This site asks a binder to cover exposed hydrophobic side chains on a set of helices while also satisfying the charged and polar groups around them. Burying the first is favorable, but burying the second without a partner is costly. The target is a putative Fis-like DNA-binding protein from Gammaproteobacteria, and the binder is a 114-residue nanobody. Every structure and binding outcome here is predicted, not measured.

Target sequence: MDVPSFEQEQSGEPASSGNLASGCVLAESVRNALDQYFETLDGQSSHDLYALVMNEVERPLLACVLERCNGNQSRAAALLGLNRATLRKKLRAHGLISENGHGNGNGAQR

Starting nanobody: QVQLVETGGGLVQPGGSLRLSCTASGFTVGNYNMTWYRQAPGKQRELVAVIPAGSDRTNYTDSVRGRFTISRDNTKNMVYLQMNSLKPEDTAVYYCNVLFRNSWGQGTQVTVSS

The two are predicted to dock like this:
Amino acid sequence: MDVPSFEQEQSGEPASSGNLASGCVLAESVRNALDQYFETLDGQSSHDLYALVMNEVERPLLACVLERCNGNQSRAAALLGLNRATLRKKLRAHGLISENGHGNGNGAQR
Amino acid sequence: QVQLVETGGGLVQPGGSLRLSCTASGFTVGNYNMTWYRQAPGKQRELVAVIPAGSDRTNYTDSVRGRFTISRDNTKNMVYLQMNSLKPEDTAVYYCNVLFRNSWGQGTQVTVSS
């Protein structure tokens, strides 16, 4: 069964509750993670959620692209649409390269 | 492989203190959003505290704010939960994890009872 086009609104519910998540792997994953997170808050306050979520999404994004580029940061930056200095800072923050641009010391970084 | 081991639980009187420790292997705690959760008998697992990657801007649920402090030691690759002014309602198994990760260790039991 093919998934519906993103141009179709399927349920008539508000846009925040749209029904495009079925078959949209990334959207489903984010929604499921957040549903579980809010369940563990049980109505309590949450802070800095945007940064927390984006940090967890960013790490596998950068790792996957860098791996596809065989560790070539310039190619990865071009593919991601980031300048190289920005990419390198992010890679370092996630432990995907060392302080000297080498992998995390035990990884098969290429 | 990735492993998180919680220790430091025990029996304590109301108003007392405990310090929980989480020993991590297979990754660097400073690069990840680290969390403490707890689960009391018959209740859902509840978020307690978060310490974000690359930052010490900690977050706490309302029920523990001002009493609990999450911290980390990157040189020992450990995360801590300092629990002060403990109440019977804090009785639970406490778990350390990476935020949004759905694989859990054994936890450490905290019992607050007179």

Numbering is sequential along each chain, not an antibody scheme. At the start, the binder's CDR3 residues Leu99 and Phe100 cover the hydrophobic patch around target Tyr37, Leu52 and Val53. CDR1 meets target Glu56, Arg59 and His94, CDR2 reaches target Asp48, and the framework lies along target Thr40 and Gln44. Each round mutates the baseline, meaning the best design so far, and all mutations are in the binder.

Round 1 combines Tyr32Thr, Ala53Pro, Arg57Gln and Asn102Pro, and predicted binding is much weaker. No reliable pose emerges. Losing Arg57's salt bridge to target Asp48 could be responsible, as could restricting CDR2 and CDR3 with prolines, but the effects cannot be separated.

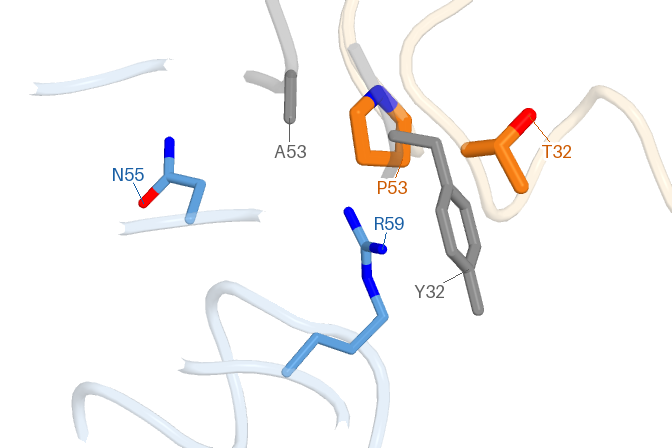
Tyr32Thr and Ala53Pro near target Asn55 and Arg59, with old side chains in gray, new ones in orange and target residues in blue. Dashes in these pictures mark polar contacts in a single prediction; the text follows the consensus of the predictions, so the two can differ.

Round 2 makes Asn31Thr in CDR1, and predicted affinity is higher. Both residues touch target His94 and hydrogen-bond through their backbone to target Arg59, so the contacts do not explain the gain. Thr31 enters the baseline.

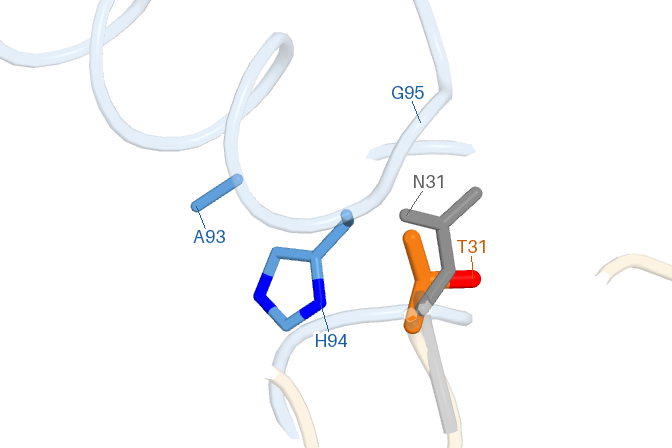
Asn31Thr beside target Ala93, His94 and Gly95.

Round 3 brings Gly30Arg, Pro52Ile, Gly54Asn and Phe100Trp, and the result is expected to be a stronger binder. Neither glycine had a steady partner, whereas Arg30 forms a salt bridge with target Glu99 and Asn54 hydrogen-bonds to the backbone of target Ala93. Ile52 keeps proline's contact with target Leu52 and adds target Asp48.

Trp100 covers much the same patch as phenylalanine, and its indole offers a donor that a phenyl ring lacks, consistent with a new hydrogen bond to the backbone of target Ala33. All four mutations carry forward, though none can be credited alone.

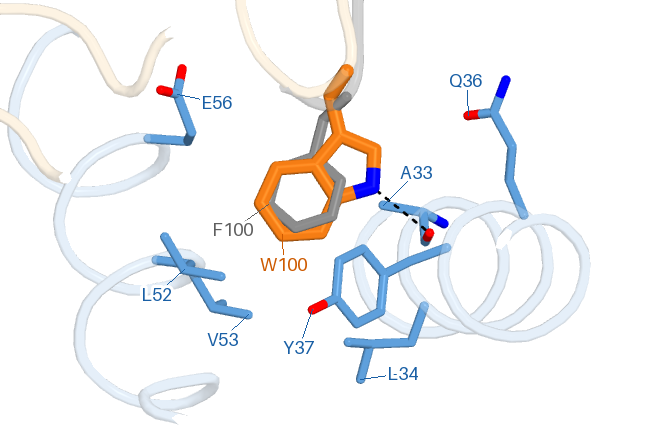
Phe100Trp among target Ala33, Tyr37, Leu52, Val53 and Glu56.

Round 4 tries Asn54Phe in CDR2, which is predicted to be very harmful. The variant cannot be placed with confidence. Phenylalanine has no amide to bond with the backbone of target Ala93, and its ring may be too large for the space.

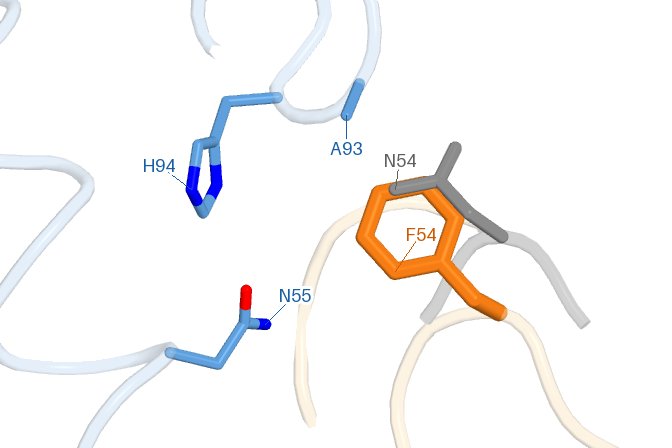
Asn54Phe near target Asn55, Ala93 and His94.

In round 5, Arg30His, Tyr32Ile, Ile52Val and Asn59Arg together give much lower predicted affinity. His30 loses the salt bridge to target Glu99, and Val52 no longer reaches target Asp48. The binder's new Arg59 bonds to the backbone of target Ser45 in place of the Asp48 side chain. The pose also shifts, breaking framework contacts with target Thr40, so the damage may extend beyond the mutated positions.

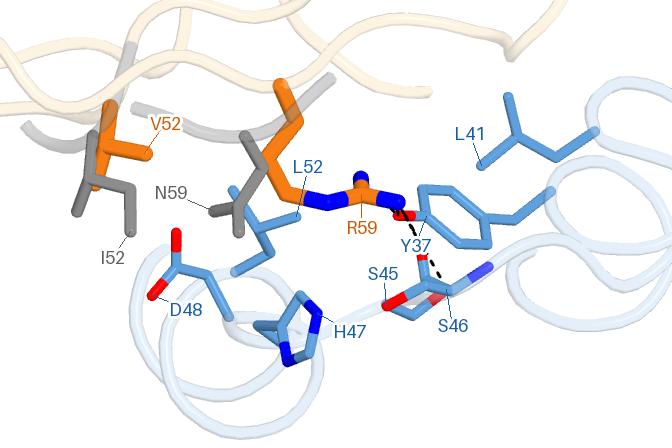
Asn59Arg and Ile52Val with target Ser45, Ser46, His47, Asp48 and Leu52.

Round 6 introduces Trp100Met, and predicted binding is far weaker, with no dependable pose. Methionine is hydrophobic, but a thin, flexible chain probably cannot replace a broad ring against target Ala33, Tyr37, Leu52 and Val53. It also lacks the indole's hydrogen-bond donor.

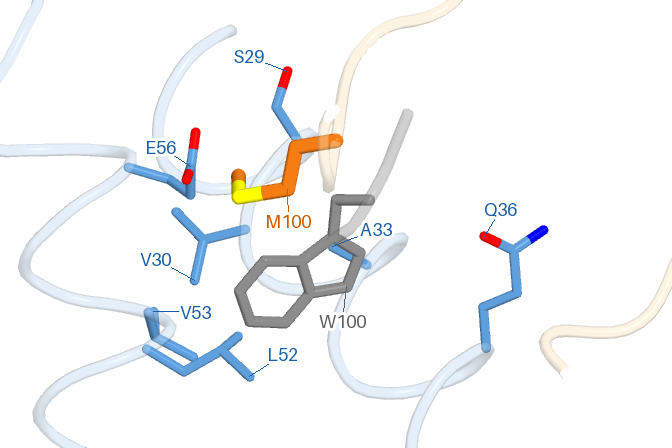
Trp100Met among target Ala33, Leu52, Val53 and Glu56.

Round 7 groups Thr31Trp, Tyr32Leu, Asn59Tyr and Leu99Phe, and this is expected to be a much weaker binder. Its placement is too uncertain to read contacts from. Replacing Asn59 may cost a hydrogen bond to target Asp48, and Phe99 may crowd target Tyr37 and Leu52, but no single cause is isolated.

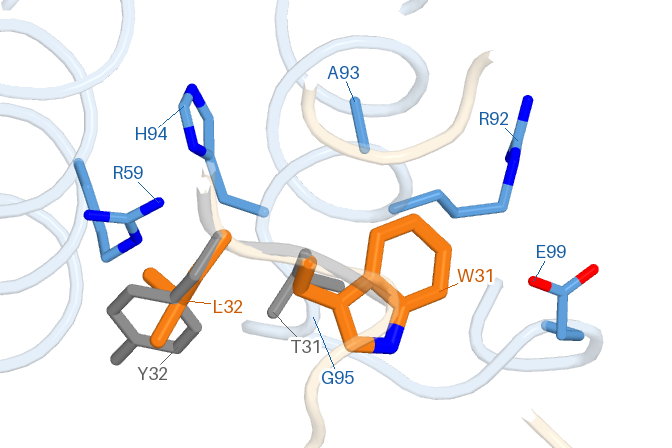
Thr31Trp and Tyr32Leu, laid onto the baseline pose, near target Arg59 and His94.

Round 8 tests Ile52Asn in CDR2, and predicted affinity is lower. Asparagine still touches target Leu52 but leaves target Asp48, and binder Asn59 loses its hydrogen bond to that aspartate. A nonpolar side chain probably suits the leucine better and helps hold nearby contacts in place.

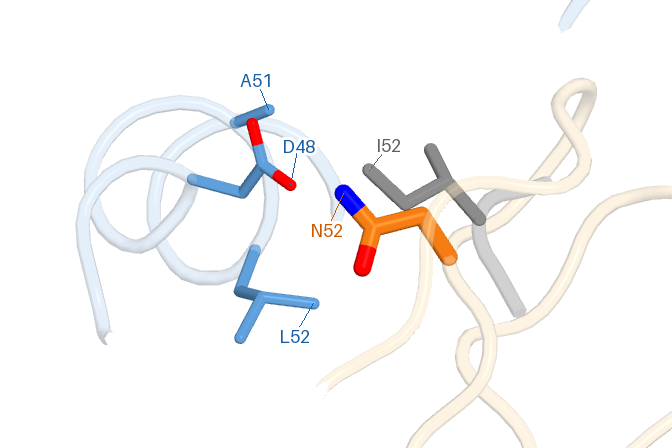
Ile52Asn beside target Asp48, Ala51 and Leu52.

Round 9 applies Tyr32Phe, Arg57Ser, Asn59Ala and Leu99Val, a set predicted to be very harmful. No trustworthy complex results. The mutations remove both side chains that bond to target Asp48 and shorten the one lying on target Tyr37 and Leu52, and either loss could matter.

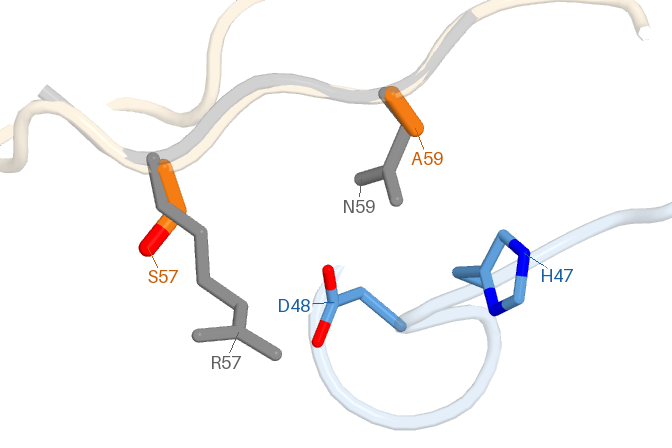
Asn59Ala and Arg57Ser, laid onto the baseline pose, near target His47 and Asp48.

Round 10 makes Tyr32Gly in CDR1, and predicted binding is about the same. The tyrosine rests against target Arg59, which glycine only grazes, so this contact seems to contribute little despite the ring's size. With no gain, the baseline keeps Tyr32.

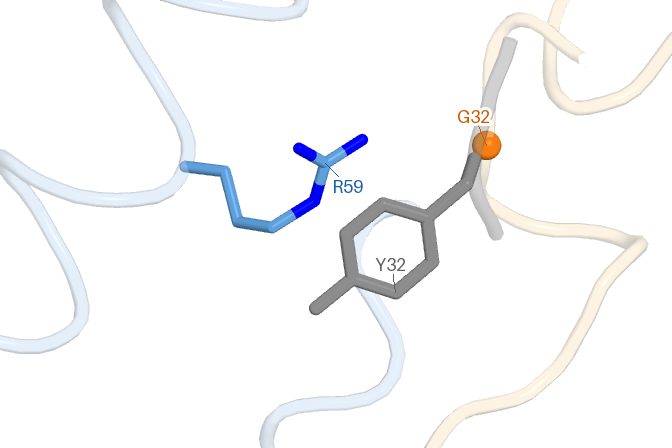
Tyr32Gly next to target Arg59.

With Thr31Tyr in round 11, predicted binding is stronger. The backbone hydrogen bond to target Arg59 remains, and packing spreads from target His94 to Ala93 and Gly95 as well. The ring plausibly covers the end of this helix better than a short side chain can. Tyr31 joins the baseline.

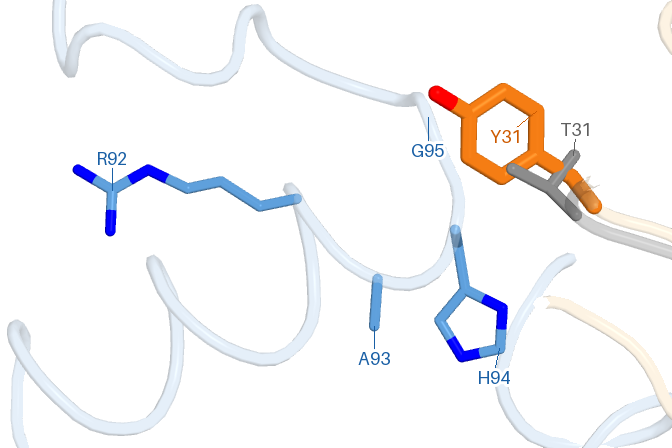
Thr31Tyr against target Arg92, Ala93, His94 and Gly95.

Round 12 tries Asn33Ile in CDR1, and predicted affinity is far lower, with no settled pose. Asn33 hydrogen-bonds to both target Glu56 and the backbone of target Leu52. Isoleucine is of similar size but nonpolar, so it would likely leave those groups without a partner.

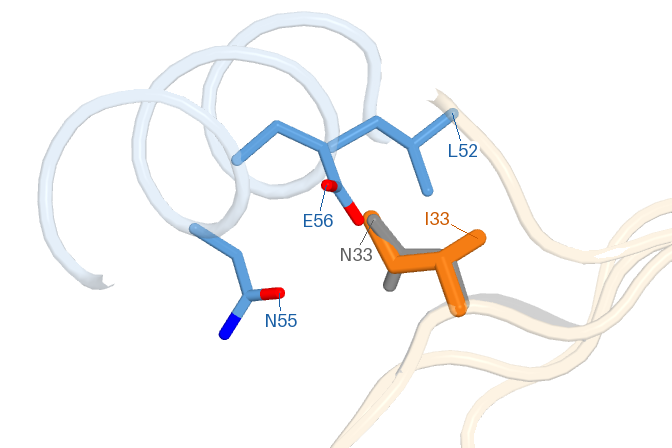
Asn33Ile, laid onto the baseline pose, near target Leu52, Asn55 and Glu56.

In round 13, Tyr31Ala is expected to give a weaker binder. Alanine retains the contact with target His94 but loses target Ala93 and Gly95, along with the backbone bond to target Arg59. This supports the idea that the ring's coverage matters.

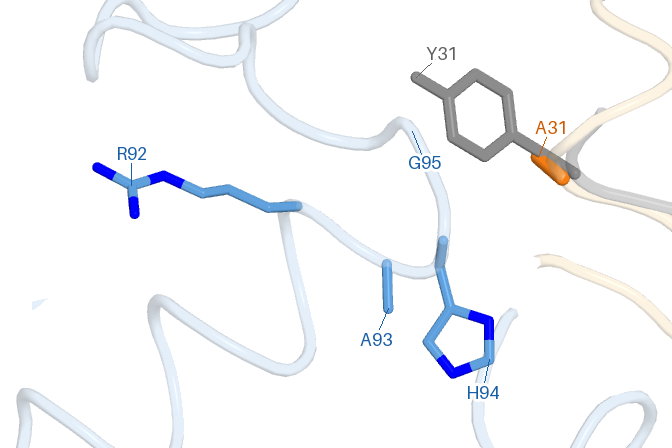
Tyr31Ala beside target Arg92, Ala93, His94 and Gly95.

Round 14 introduces Arg57Thr in CDR2, and predicted binding is much weaker. The salt bridge to target Asp48 becomes a hydrogen bond from a neutral side chain. The binder also moves, and its framework residues Tyr37 and Leu47 lose interactions with target Thr40. Arginine's charge and reach appear to help fix the whole orientation.

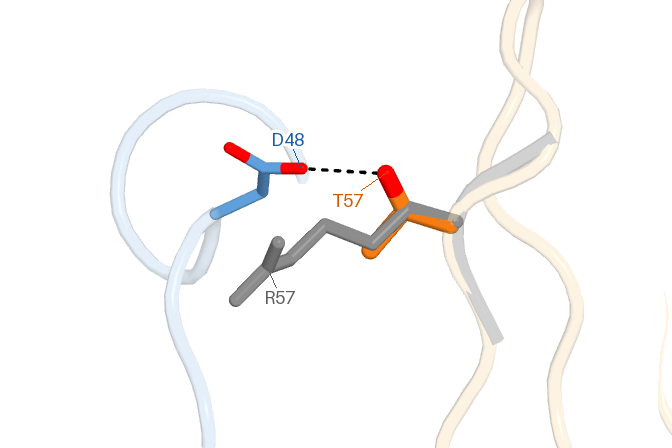
Arg57Thr at target Asp48, with the old binder laid onto the new pose.

Round 15 tests Arg30Lys in CDR1, which is predicted to be harmless but no improvement. In the current baseline, Arg30 no longer has a steady contact, while lysine forms a salt bridge with target Glu99. That pairing seems worth little, perhaps because water competes for it at the interface edge. Arg30 stays.

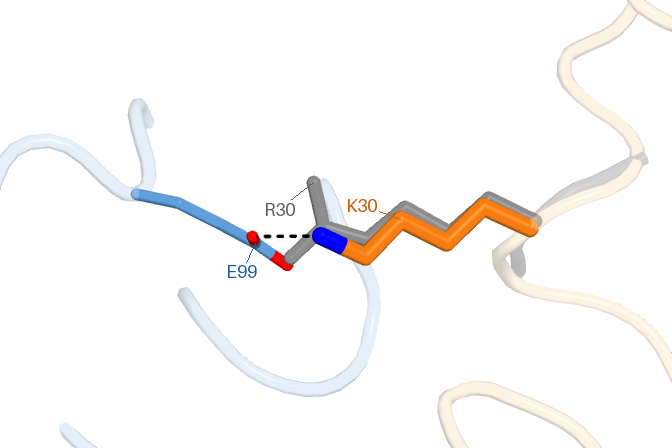
Arg30Lys near target Glu99.

Round 16 makes Tyr31Ile, and predicted affinity is lower. Isoleucine preserves the backbone bond to target Arg59 and the contact with target His94, but misses Ala93 and Gly95. Hydrophobicity alone apparently cannot replace the reach of a flat ring.

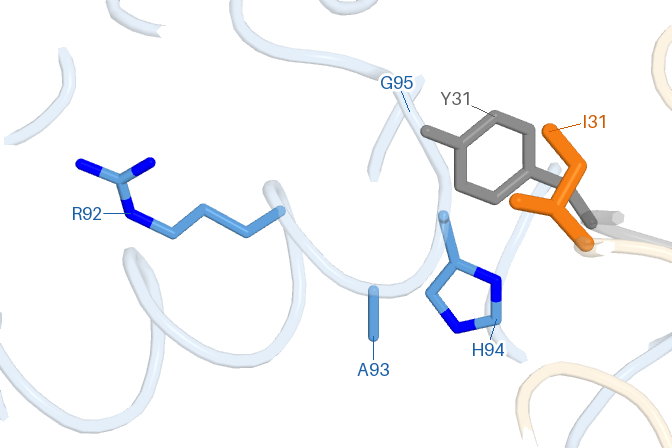
Tyr31Ile beside target Arg92, Ala93, His94 and Gly95.

Asn33Lys, in round 17, is predicted to be very harmful and yields no credible pose. Lysine could in principle pair with target Glu56, but it is probably too long to reproduce asparagine's bonds to both that residue and the backbone of target Leu52.

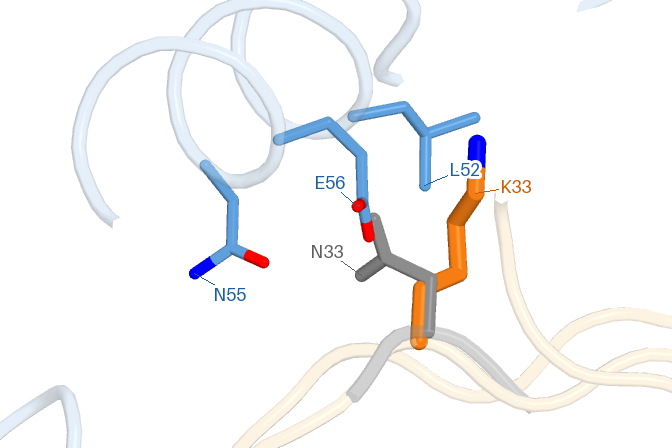
Asn33Lys, laid onto the baseline pose, near target Leu52, Asn55 and Glu56.

Round 18 tries Asn102Leu in CDR3, and predicted binding is far weaker. Asn102 hydrogen-bonds to target Gln36 in the baseline, whereas leucine finds no lasting partner. The penalty is large for the bond lost, so a change in loop shape may also contribute.

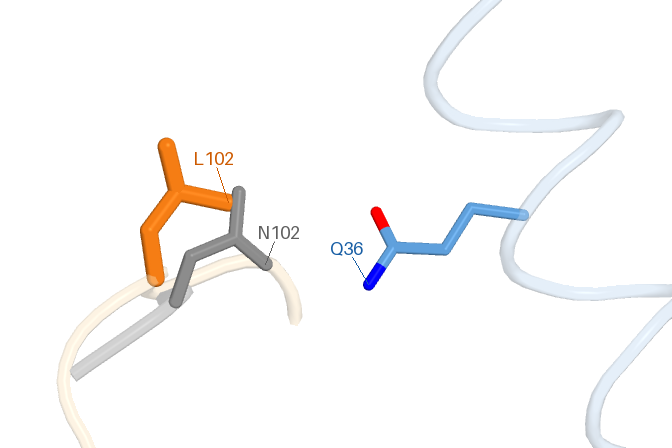
Asn102Leu near target Gln36.

The best design overall is the one from round 11, which carries Gly30Arg, Asn31Tyr, Pro52Ile, Gly54Asn and Phe100Trp relative to the start. Its predicted binding is much stronger than the starting nanobody's, although confidence in the modelled interface is moderate.

Final nanobody: QVQLVETGGGLVQPGGSLRLSCTASGFTVRYYNMTWYRQAPGKQRELVAVIIANSDRTNYTDSVRGRFTISRDNTKNMVYLQMNSLKPEDTAVYYCNVLWRNSWGQGTQVTVSS

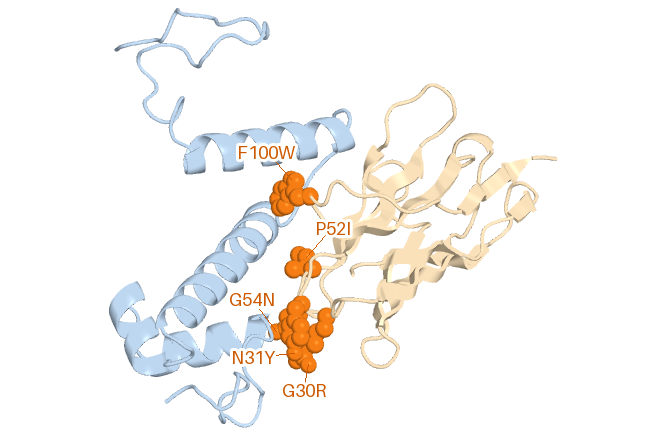
The final complex, with the target in pale blue, the binder in pale orange and side chains that differ from the start as orange spheres.

For this target, the predictions favor a hydrophobic center with closely matched polar contacts around it. In the binder, that means a large aromatic, Trp100, beside Leu99 on the helical patch, nonpolar Ile52 against target Leu52, and the Tyr31 ring across target Ala93 to Gly95. Target Asp48 is best served by the positive charge of Arg57, with Asn59 alongside. Small amides are favored at binder positions 33, 54 and 102, facing target Glu56, Ala93 and Gln36 respectively.

Binder positions 30 and 32 look more tolerant, while Asn59 and Leu99 change only in groups, so their individual importance is uncertain. The predictions argue against shrinking the rings at 31 and 100, swapping the hydrogen-bonding asparagines for hydrophobic or long side chains, or removing the charge at 57. They also disfavor changes that pull the framework away from target Thr40.